# Fitting a minibinder to a bacterial N-acetyltransferase domain

A tryptophan sits in a loop of the target, flanked by aspartates and prolines. That loop forms part of the binding site on a bacterial N-acetyltransferase domain-containing protein, and a 68-residue minibinder was modelled against it with two helices and a long C-terminal tail.

Target sequence: MIYTNSLDSITTDMLNGFFVDWPDPPNTQTHLKLLKNSSNVIIALDDTTNDVVGFITAISDGVLSAYIPFLEVLPEYKNQGIGKELVNRMMKELSDIYMIDLCCDDDLVSYYEGFSMMKTNGMIVRNYHRQAGIK

Starting binder: QDIVLTESERDFLLELFRELRKEFKEARRNGTKAEIREAVSEKNAVQRILFRAGYYEEVDHSPHYVDY

A model of the two together, with the target as the first chain:
């Protein structure tokens, strides 16, 4: 397993199977654009298949705040510590940022508490017609 | 929404979605790679229908998806 913060070698052919729980997901071109527009990215590569198997992104002002909108590991790659490595690497990259925030479903609260994150309240709005990111 | 469901169709698909989500979580923990992919495919097919029928909050999700 290779972890990188570089998108230089990443192509759309390497990004299959993501957005598992999304009814109207972005395609791989839109996914790559999402990665390239992020302030920070960490990619997990399976060096036997040359496929991306996990990713994490952050949006940051580079001074005080960062938000982690995406963390996904392909379901076939369960229980290999990939998610933990992605989060640890992202937290290290953001170690100079005061606010590091995210939102997650209830079943992930204990997971993120394992990284010393504190549960608090969040507010969300979804523009459901924009889920694929191309309209 | 671009799909219209009868009340009976909606109730059936919502219940099926809940069952398929539960089966997916079990396959993710205990299944082979092939079983996980099949469970994902089945769940997502029902989820897409419900989403296109306007049942957004019932199938809403976090963009965070990991075992660990």
């Amino acid at each position: 397993m290779i972890y990188t913060n570089s998108l230089d070698s990443i192509t759309t052919d390497m990004l299959n199977g993501f957005f598992v729980d999304w009814p109207d997901p972005p395609n791989t071109q839109t996914h790559l654009k999402l990665l390239k527009n992020s302030s920070n990215v960490i990619i997990a590569l399976d060096d036997t298949t040359n496929d991306v198997v996990g990713f994490i992104t952050a949006i940051s002002d580079g001074v005080l705040s960062a938000y982690i909108p995406f963390l996904e590991v392909l379901p076939e790659y369960k229980n290999q510590g990939i998610g933990k490595e992605l989060v640890n690497r992202m937290m290290k990259e953001l170690s100079d940022i005061y606010m590091i925030d995210l939102c997650c479903d209830d079943d992930l609260v204990s997971y993120y508490e394992g990284f010393s994150m504190m549960k608090t309240n969040g507010m969300i709005v979804r523009n459901y017609h924009r889920q694929a990111g191309i309209k | 929404q671009d799909i219209v469901l009868t009340e009976s169709e909606r109730d059936f698909l919502l219940e099926l979605f809940r069952e398929l989500r539960k089966e997916f979580k079990e396959a993710r923990r205990n299944g082979t790679k092939a079983e996980i992919r099949e469970a994902v495919s089945e769940k997502n097919a029902v989820q897409r229908i419900l989403f296109r029928a306007g049942y957004y909050e019932e199938v809403d999700h976090s963009p965070h998806y990991v075992d660990y």

All structures and effects here came from computation, and none was measured in an experiment. A script chose the mutations, and each mutant was built on and compared with the best design so far, called the baseline.

## 1. P63G

P63, in the binder's tail, rested against the target's F70. The binder carrying P63G was predicted to underperform the baseline. It had no reliable pose, so no new contacts could explain the result. Replacing rigid proline with flexible glycine may have left this version of the tail too loose.

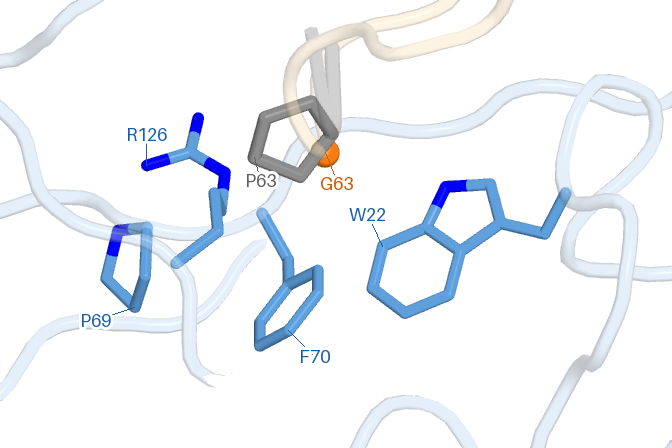
P63G near target W22, P69, F70 and R126, with the old side chain in gray, the new residue in orange and target residues in blue. Each close-up shows one of several predicted models, with close polar atoms joined by dashes; the discussion ignores those that don't recur across predictions.

## 2. N44Q and Y65N

N44, on the binder's second helix, hydrogen-bonded to the backbone of target V20. Tail residue Y65 touched target V20, E72 and P75 and paired its backbone with L71 and V73. With both mutations, affinity was predicted to rise, and this mutant became the baseline.

The longer Q44 reached the target backbone at F19, V20 and W22. N65 kept the backbone pairing and added a hydrogen bond to target D21. Glutamine's reach or a less bulky tail could have helped, but neither mutation was tested alone.

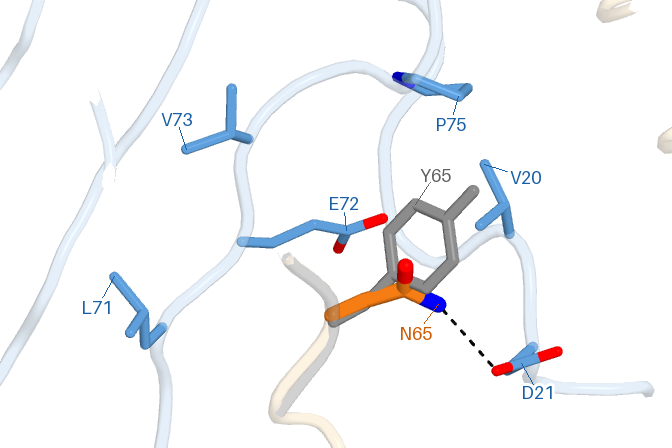
Y65N among target V20, D21, L71, E72, V73 and P75.

## 3. Q47W and S62M

Q47, on the second helix, touched target P23 and hydrogen-bonded to the backbone of D21. Tail residue S62 lay against target C104 and bonded to C103 and D105. The pair's predicted affinity trailed the baseline's by a wide margin.

W47 kept only the P23 contact, while M62 spread across target C103, C104, D105 and I124 but lost the bond to C103. The added bulk was probably poor compensation for hydrogen bonds to the target's backbone.

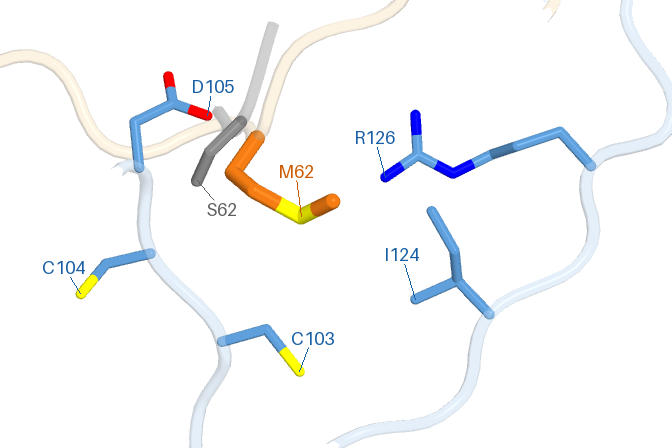
S62M beside target C103, C104, D105, I124 and R126.

## 4. R28F

R28, on the binder's first helix, leaned on target P75. Our model estimated that R28F diminished binding. The ring touched both P75 and K78 of the target, but binder F24 lost P75, and the tail lost hydrogen bonds from H61 to target D105 and from P63 to target L71. A local gain may have unsettled the wider interface.

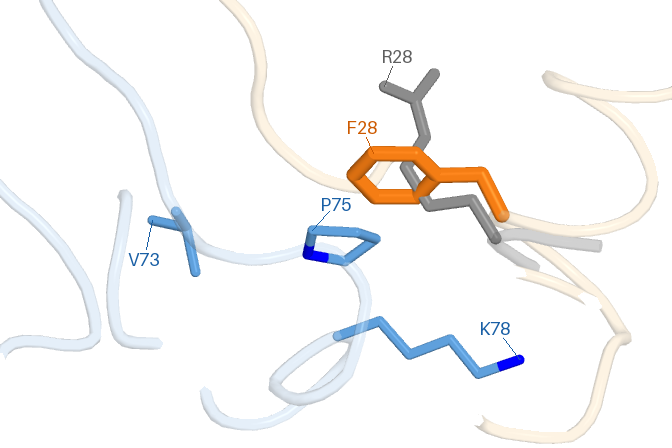
R28F with target V73, P75 and K78.

## 5. F51V

F51, on the second helix, lay against target P23, D24 and Y128. The F51V variant was predicted to bind far worse, and its position on the target was uncertain. Valine was probably too short to span these two separate stretches of the target chain as the aromatic ring had.

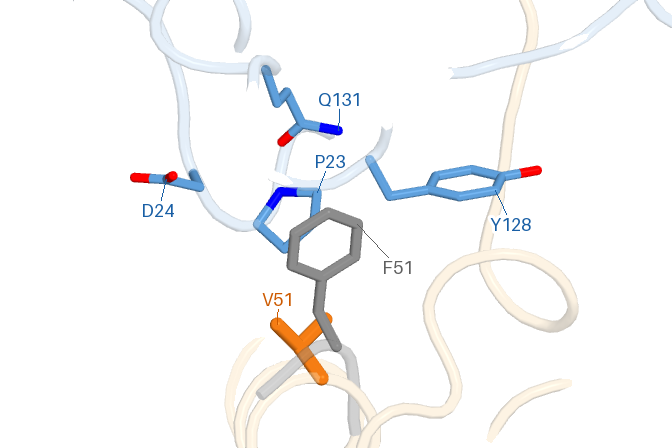
F51V facing target P23, D24, Y128 and Q131.

## 6. K33R and I36L

Early in the second helix, K33 touched target E76, and I36 touched target P75 and E76. The binder carrying K33R and I36L fell short of the baseline in modelled binding.

Both new side chains reached target K78, and R33 hydrogen-bonded to the backbone of E76. However, binder F24 and R28 came away from target P75, suggesting that the new fit came at the first helix's expense.

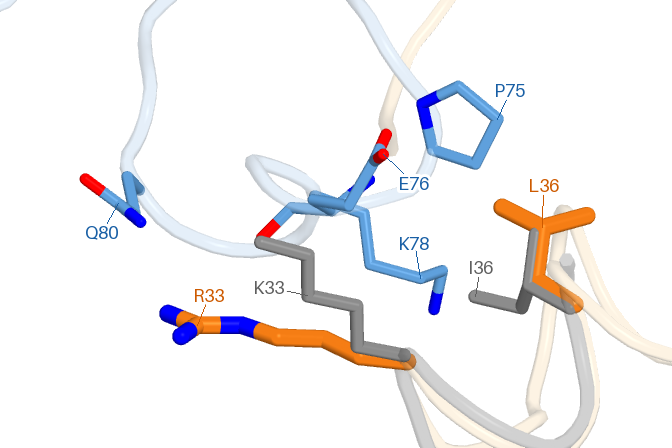
K33R and I36L near target P75, E76, K78 and Q80, with the old binder laid onto the new pose.

## 7. R37F

R37, on the second helix, formed a salt bridge with target E76, hydrogen-bonded to the backbone of G17 and touched P75. With R37F, affinity was expected to fall sharply. Phenylalanine found no lasting contact with the target, probably because it had neither the charge nor the hydrogen-bond donors that let arginine link two target loops.

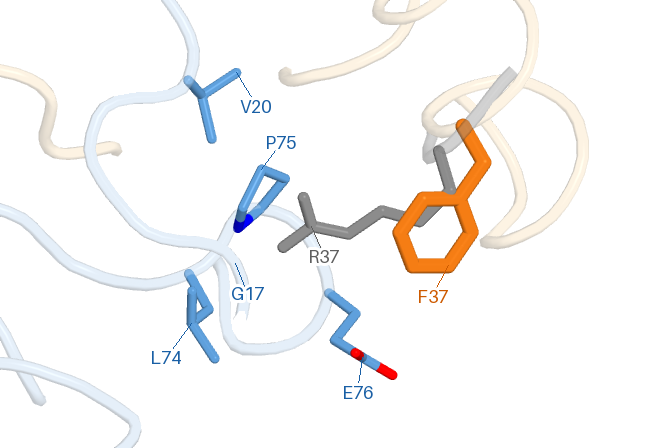
R37F among target G17, V20, L74, P75 and E76.

## 8. Y56I and P63W

In the tail, Y56 rested on target Y128, while P63 touched target W22 and F70 and paired its backbone with L71. The computed affinity of the double mutant lay far below the baseline's. No dependable bound arrangement emerged. Losing the aromatic contact at binder position 56, adding bulk at 63, or both could have been responsible.

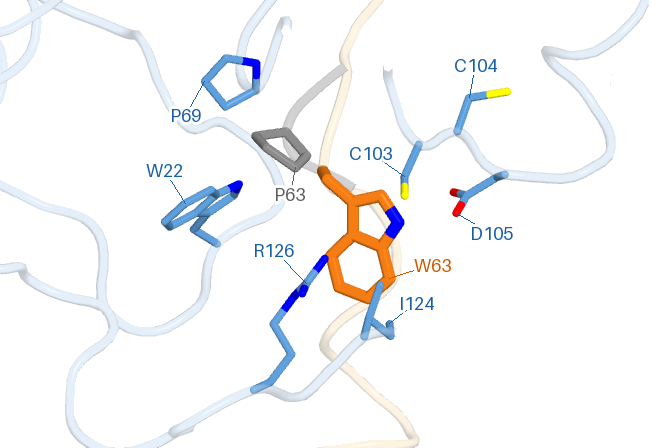
P63W near target W22, P69, C103, C104, D105, I124 and R126.

## 9. F51M

Binder F51 bridged target P23, D24 and Y128 in the baseline. Our model estimated that F51M greatly weakened binding. Methionine held on to P23 alone. Together with the valine result, this suggested that hydrophobicity was not enough, and that the site suited a broad, flat ring.

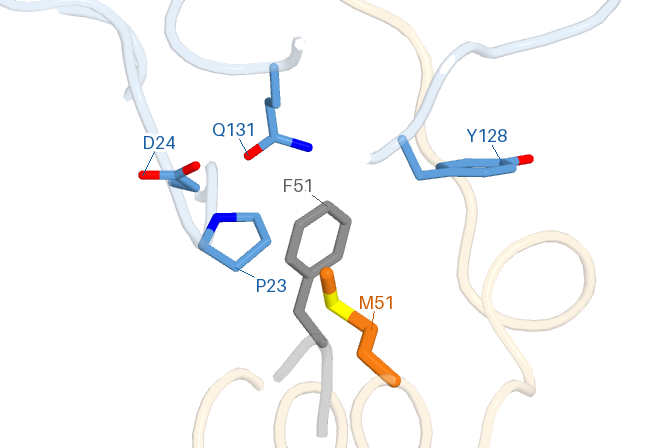
F51M facing target P23, D24, Y128 and Q131.

## 10. K33N and H61N

Binder K33 touched target E76. In the tail, H61 touched target D21, hydrogen-bonded to D105 and used its backbone to bond with W22. The variant with both asparagines was predicted to bind much worse.

N33 still touched E76, but N61 kept only D21, and binder R21 lost its salt bridges to target D21 and D105. A thinner polar network around the tail was a plausible cause, though the mutations were not separated.

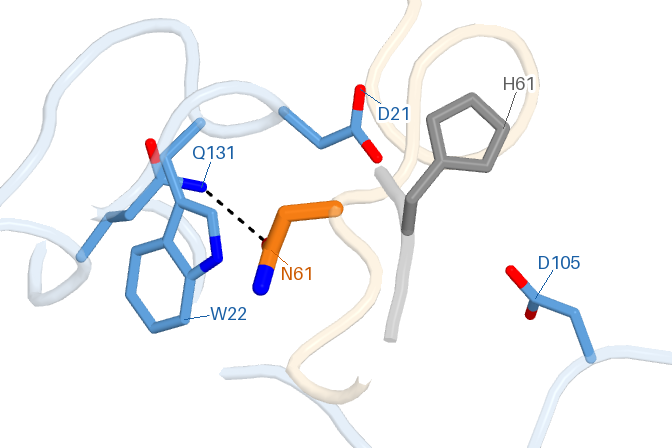
H61N beside target D21, W22, D105 and Q131.

## 11. G31D and Y56D

G31, in the turn between the binder's helices, made a backbone hydrogen bond to target K78, and binder Y56 leaned on target Y128. The binder carrying both aspartates was predicted to underperform the baseline badly.

It could not be placed with confidence. Possible causes included a strained turn, the missing aromatic ring and extra negative charge near an already acidic site.

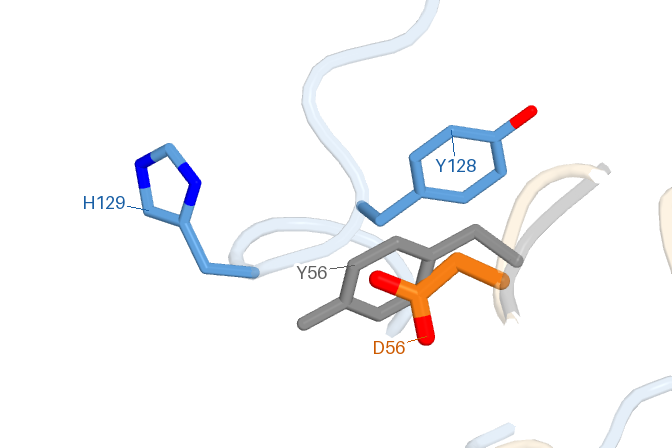
Y56D with target Y128 and H129.

## 12. R37L and R48K

Binder R37 engaged target G17, P75 and E76, while R48, further along the same helix, only grazed target P23. With R37L and R48K, predicted affinity dropped steeply.

L37 merely brushed E76, and K48 remained at the edge of P23. As with R37F, losing arginine's salt bridge and hydrogen bond offered a likely explanation, although this mutant could not rule out a cost from R48K.

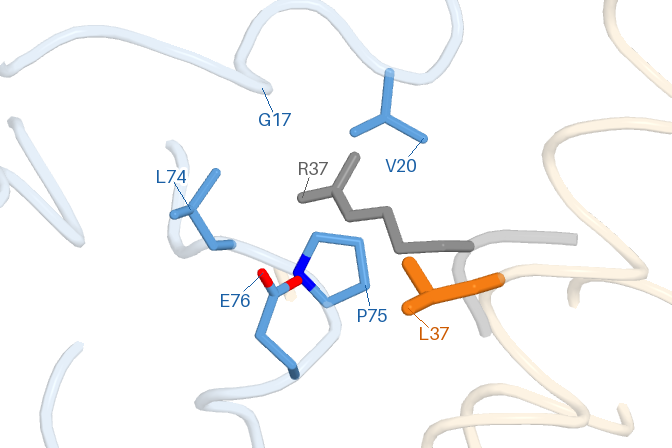
R37L among target G17, V20, L74, P75 and E76.

## 13. N65S

Tail residue N65 hydrogen-bonded to target D21, touched E72 and paired its backbone with L71 and V73. The predicted affinity with N65S roughly equalled that of the baseline, which kept its asparagine.

Serine preserved the backbone pairing and the E72 contact but lost the bond to D21. That bond therefore seemed dispensable, at least with a small polar residue holding the backbone in place.

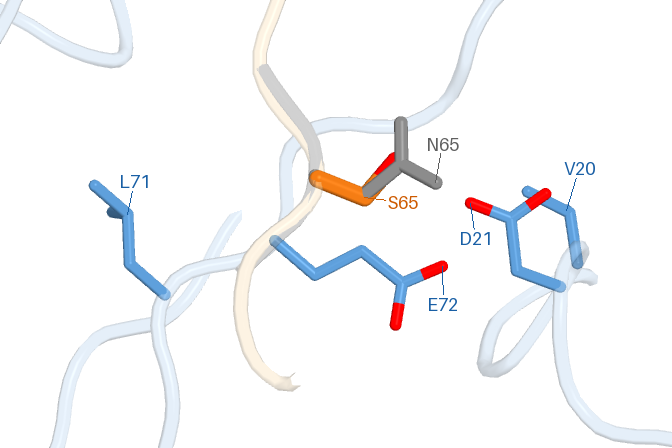
N65S beside target V20, D21, L71 and E72.

## 14. P63W and H64L

Binder P63 contacted target W22, F70 and L71. Its neighbour H64 nestled among target I68, P69, L71, L102 and Y112, hydrogen-bonding to Y112 and nearby backbone. Our model estimated that the pair left binding about unchanged, and neither mutation was kept.

W63 lay against target C103, D105 and I124 instead. L64 lost histidine's hydrogen bonds but occupied much the same pocket. New hydrophobic contacts may have offset the lost polar ones.

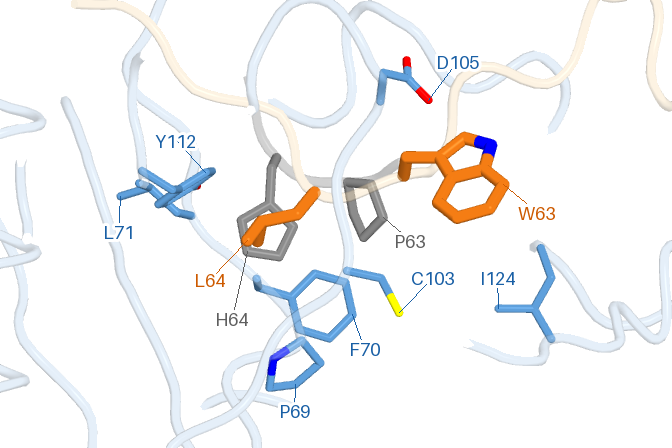
H64L and P63W among target P69, F70, L71, C103, D105, Y112 and I124.

## 15. P63G

P63G was now made in a binder containing Q44 and N65, where the proline touched target W22 and F70 and paired its backbone with L71. This variant was predicted to bind better and became the baseline.

G63 kept the backbone bond to L71, while binder H61 gained a hydrogen bond to target D21 and binder F51 reached target Q131. The same mutation had lowered predicted binding in the starting design. With N44Q and Y65N present, the tail may have been anchored well enough for flexibility to help it settle.

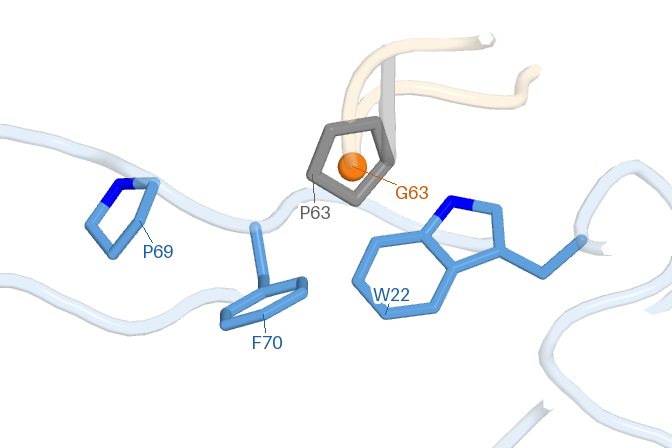
P63G with target W22, P69 and F70.

## 16. G63W

Binder G63 met the target only through its backbone bond to L71. The binder carrying G63W underperformed the new baseline in modelled binding.

Tryptophan covered target C103, C104, D105 and I124 but gave up the L71 bond, and binder K25 lost its salt bridge to target D107. As in mutant 14, the large ring seemed to fit only by sacrificing backbone pairing.

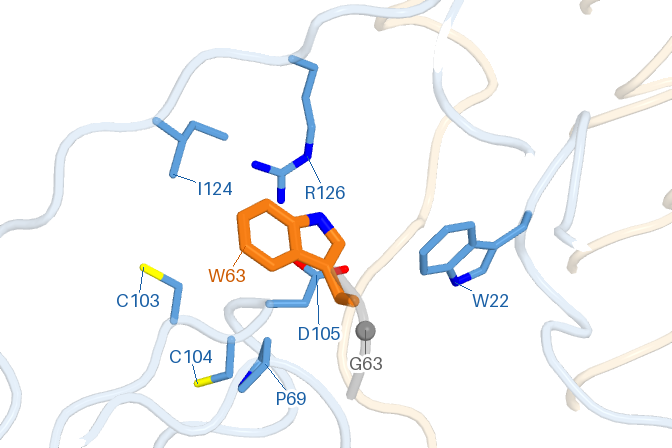
G63W near target W22, P69, C103, C104, D105, I124 and R126.

## 17. R48K

In this baseline, binder R48 hydrogen-bonded to the backbone of target P23 and formed a salt bridge with D24. With R48K, affinity was expected to hold about steady, so arginine stayed.

Lysine only skimmed P23, which suggested that arginine's particular bonds were not essential. It also made R37L the likelier culprit in mutant 12, although the baseline had changed since then.

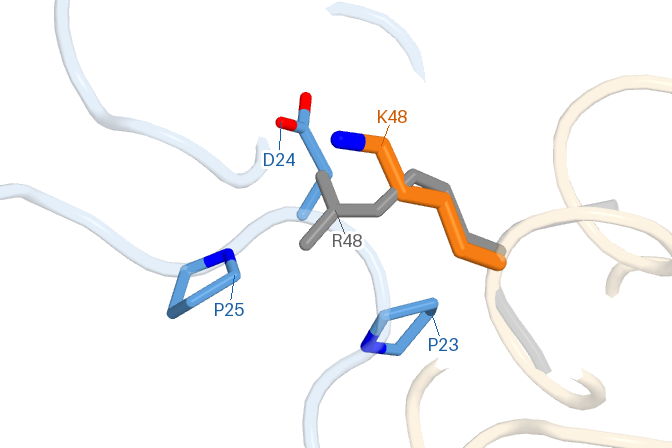
R48K beside target P23, D24 and P25.

## 18. K43M and Y68D

K43, on the second helix, formed a salt bridge with target D21 and bonded to the backbone of V20. The binder's terminal Y68 rested on target Y111. The predicted affinity with K43M and Y68D fell far behind the baseline's.

M43 touched D21 without either polar bond. D68 gained hydrogen bonds to target Y111 and the backbone of G83 and K84, while binder R37 lost target G17. Both mutations made the binder more negative, which may have suited this acidic site poorly, but their separate costs were unknown.

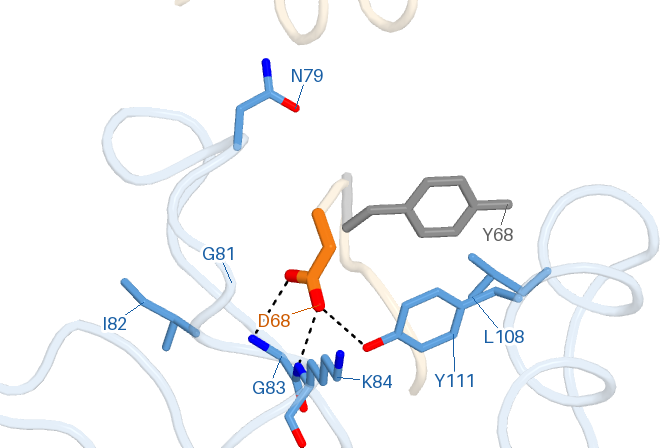
Y68D among target N79, G81, I82, G83, K84, L108 and Y111.

## 19. R48V

Binder R48 engaged the target's P23 backbone and D24 side chain. Our model estimated that R48V sharply diminished binding.

Valine touched P23 without polar bonds, and further along the helix, binder I36 lost target E76 and binder R37 lost target G17. Since lysine had been tolerated with little direct contact, the cause may have been the lost positive charge or a poor fit of β-branched valine in the helix.

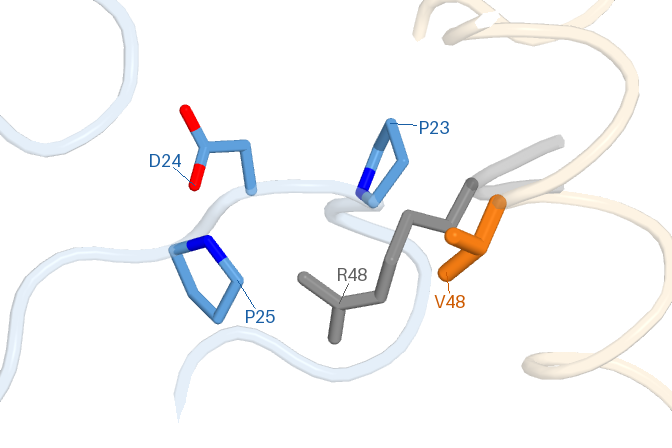
R48V beside target P23, D24 and P25.

## The resulting design

The best design was mutant 15, carrying N44Q, P63G and Y65N. It was predicted to bind far better than the starting binder, with a confidently modelled interface.

Final binder: QDIVLTESERDFLLELFRELRKEFKEARRNGTKAEIREAVSEKQAVQRILFRAGYYEEVDHSGHNVDY

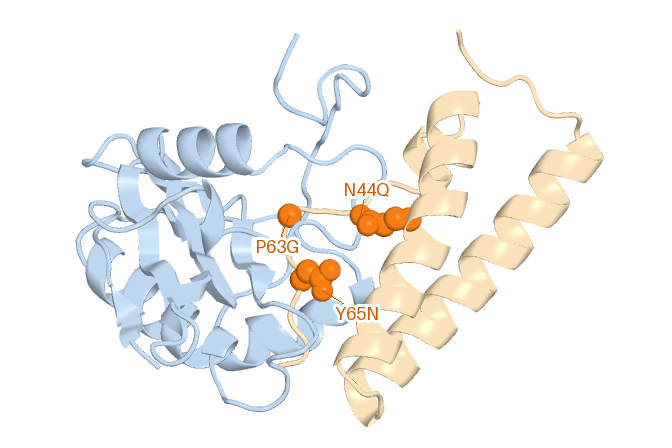
The whole final complex, with the target in pale blue, the binder in pale orange and side chains that differ from the start as orange spheres.

## What this target wants from a binder

The predictions favored a second helix with long polar side chains and a well-placed aromatic ring. The clearest preferences were arginine at binder position 37, linking target G17 and E76, and phenylalanine at 51, spanning target P23, D24 and Y128. Binder position 48 accepted arginine or lysine. Binder K43, Q44 and Q47 bonded to the target loop around W22, though their support came only from paired mutations.

In the tail, the predictions favored backbone pairing with target L71 and V73. Binder position 65 accepted asparagine or serine, and glycine did best at 63, but only once N44Q and Y65N were present. Paired mutations gave more tentative support for keeping the binder's aromatic Y56 and hydrogen-bonding H61 and S62.

The changes to avoid were hydrophobic replacements for the binder's arginines at 28, 37 and 48, loss of the ring at 51 and, less certainly, added negative charge. Bulkier side chains often found new contacts, but those that cost existing hydrogen bonds did not improve predicted binding.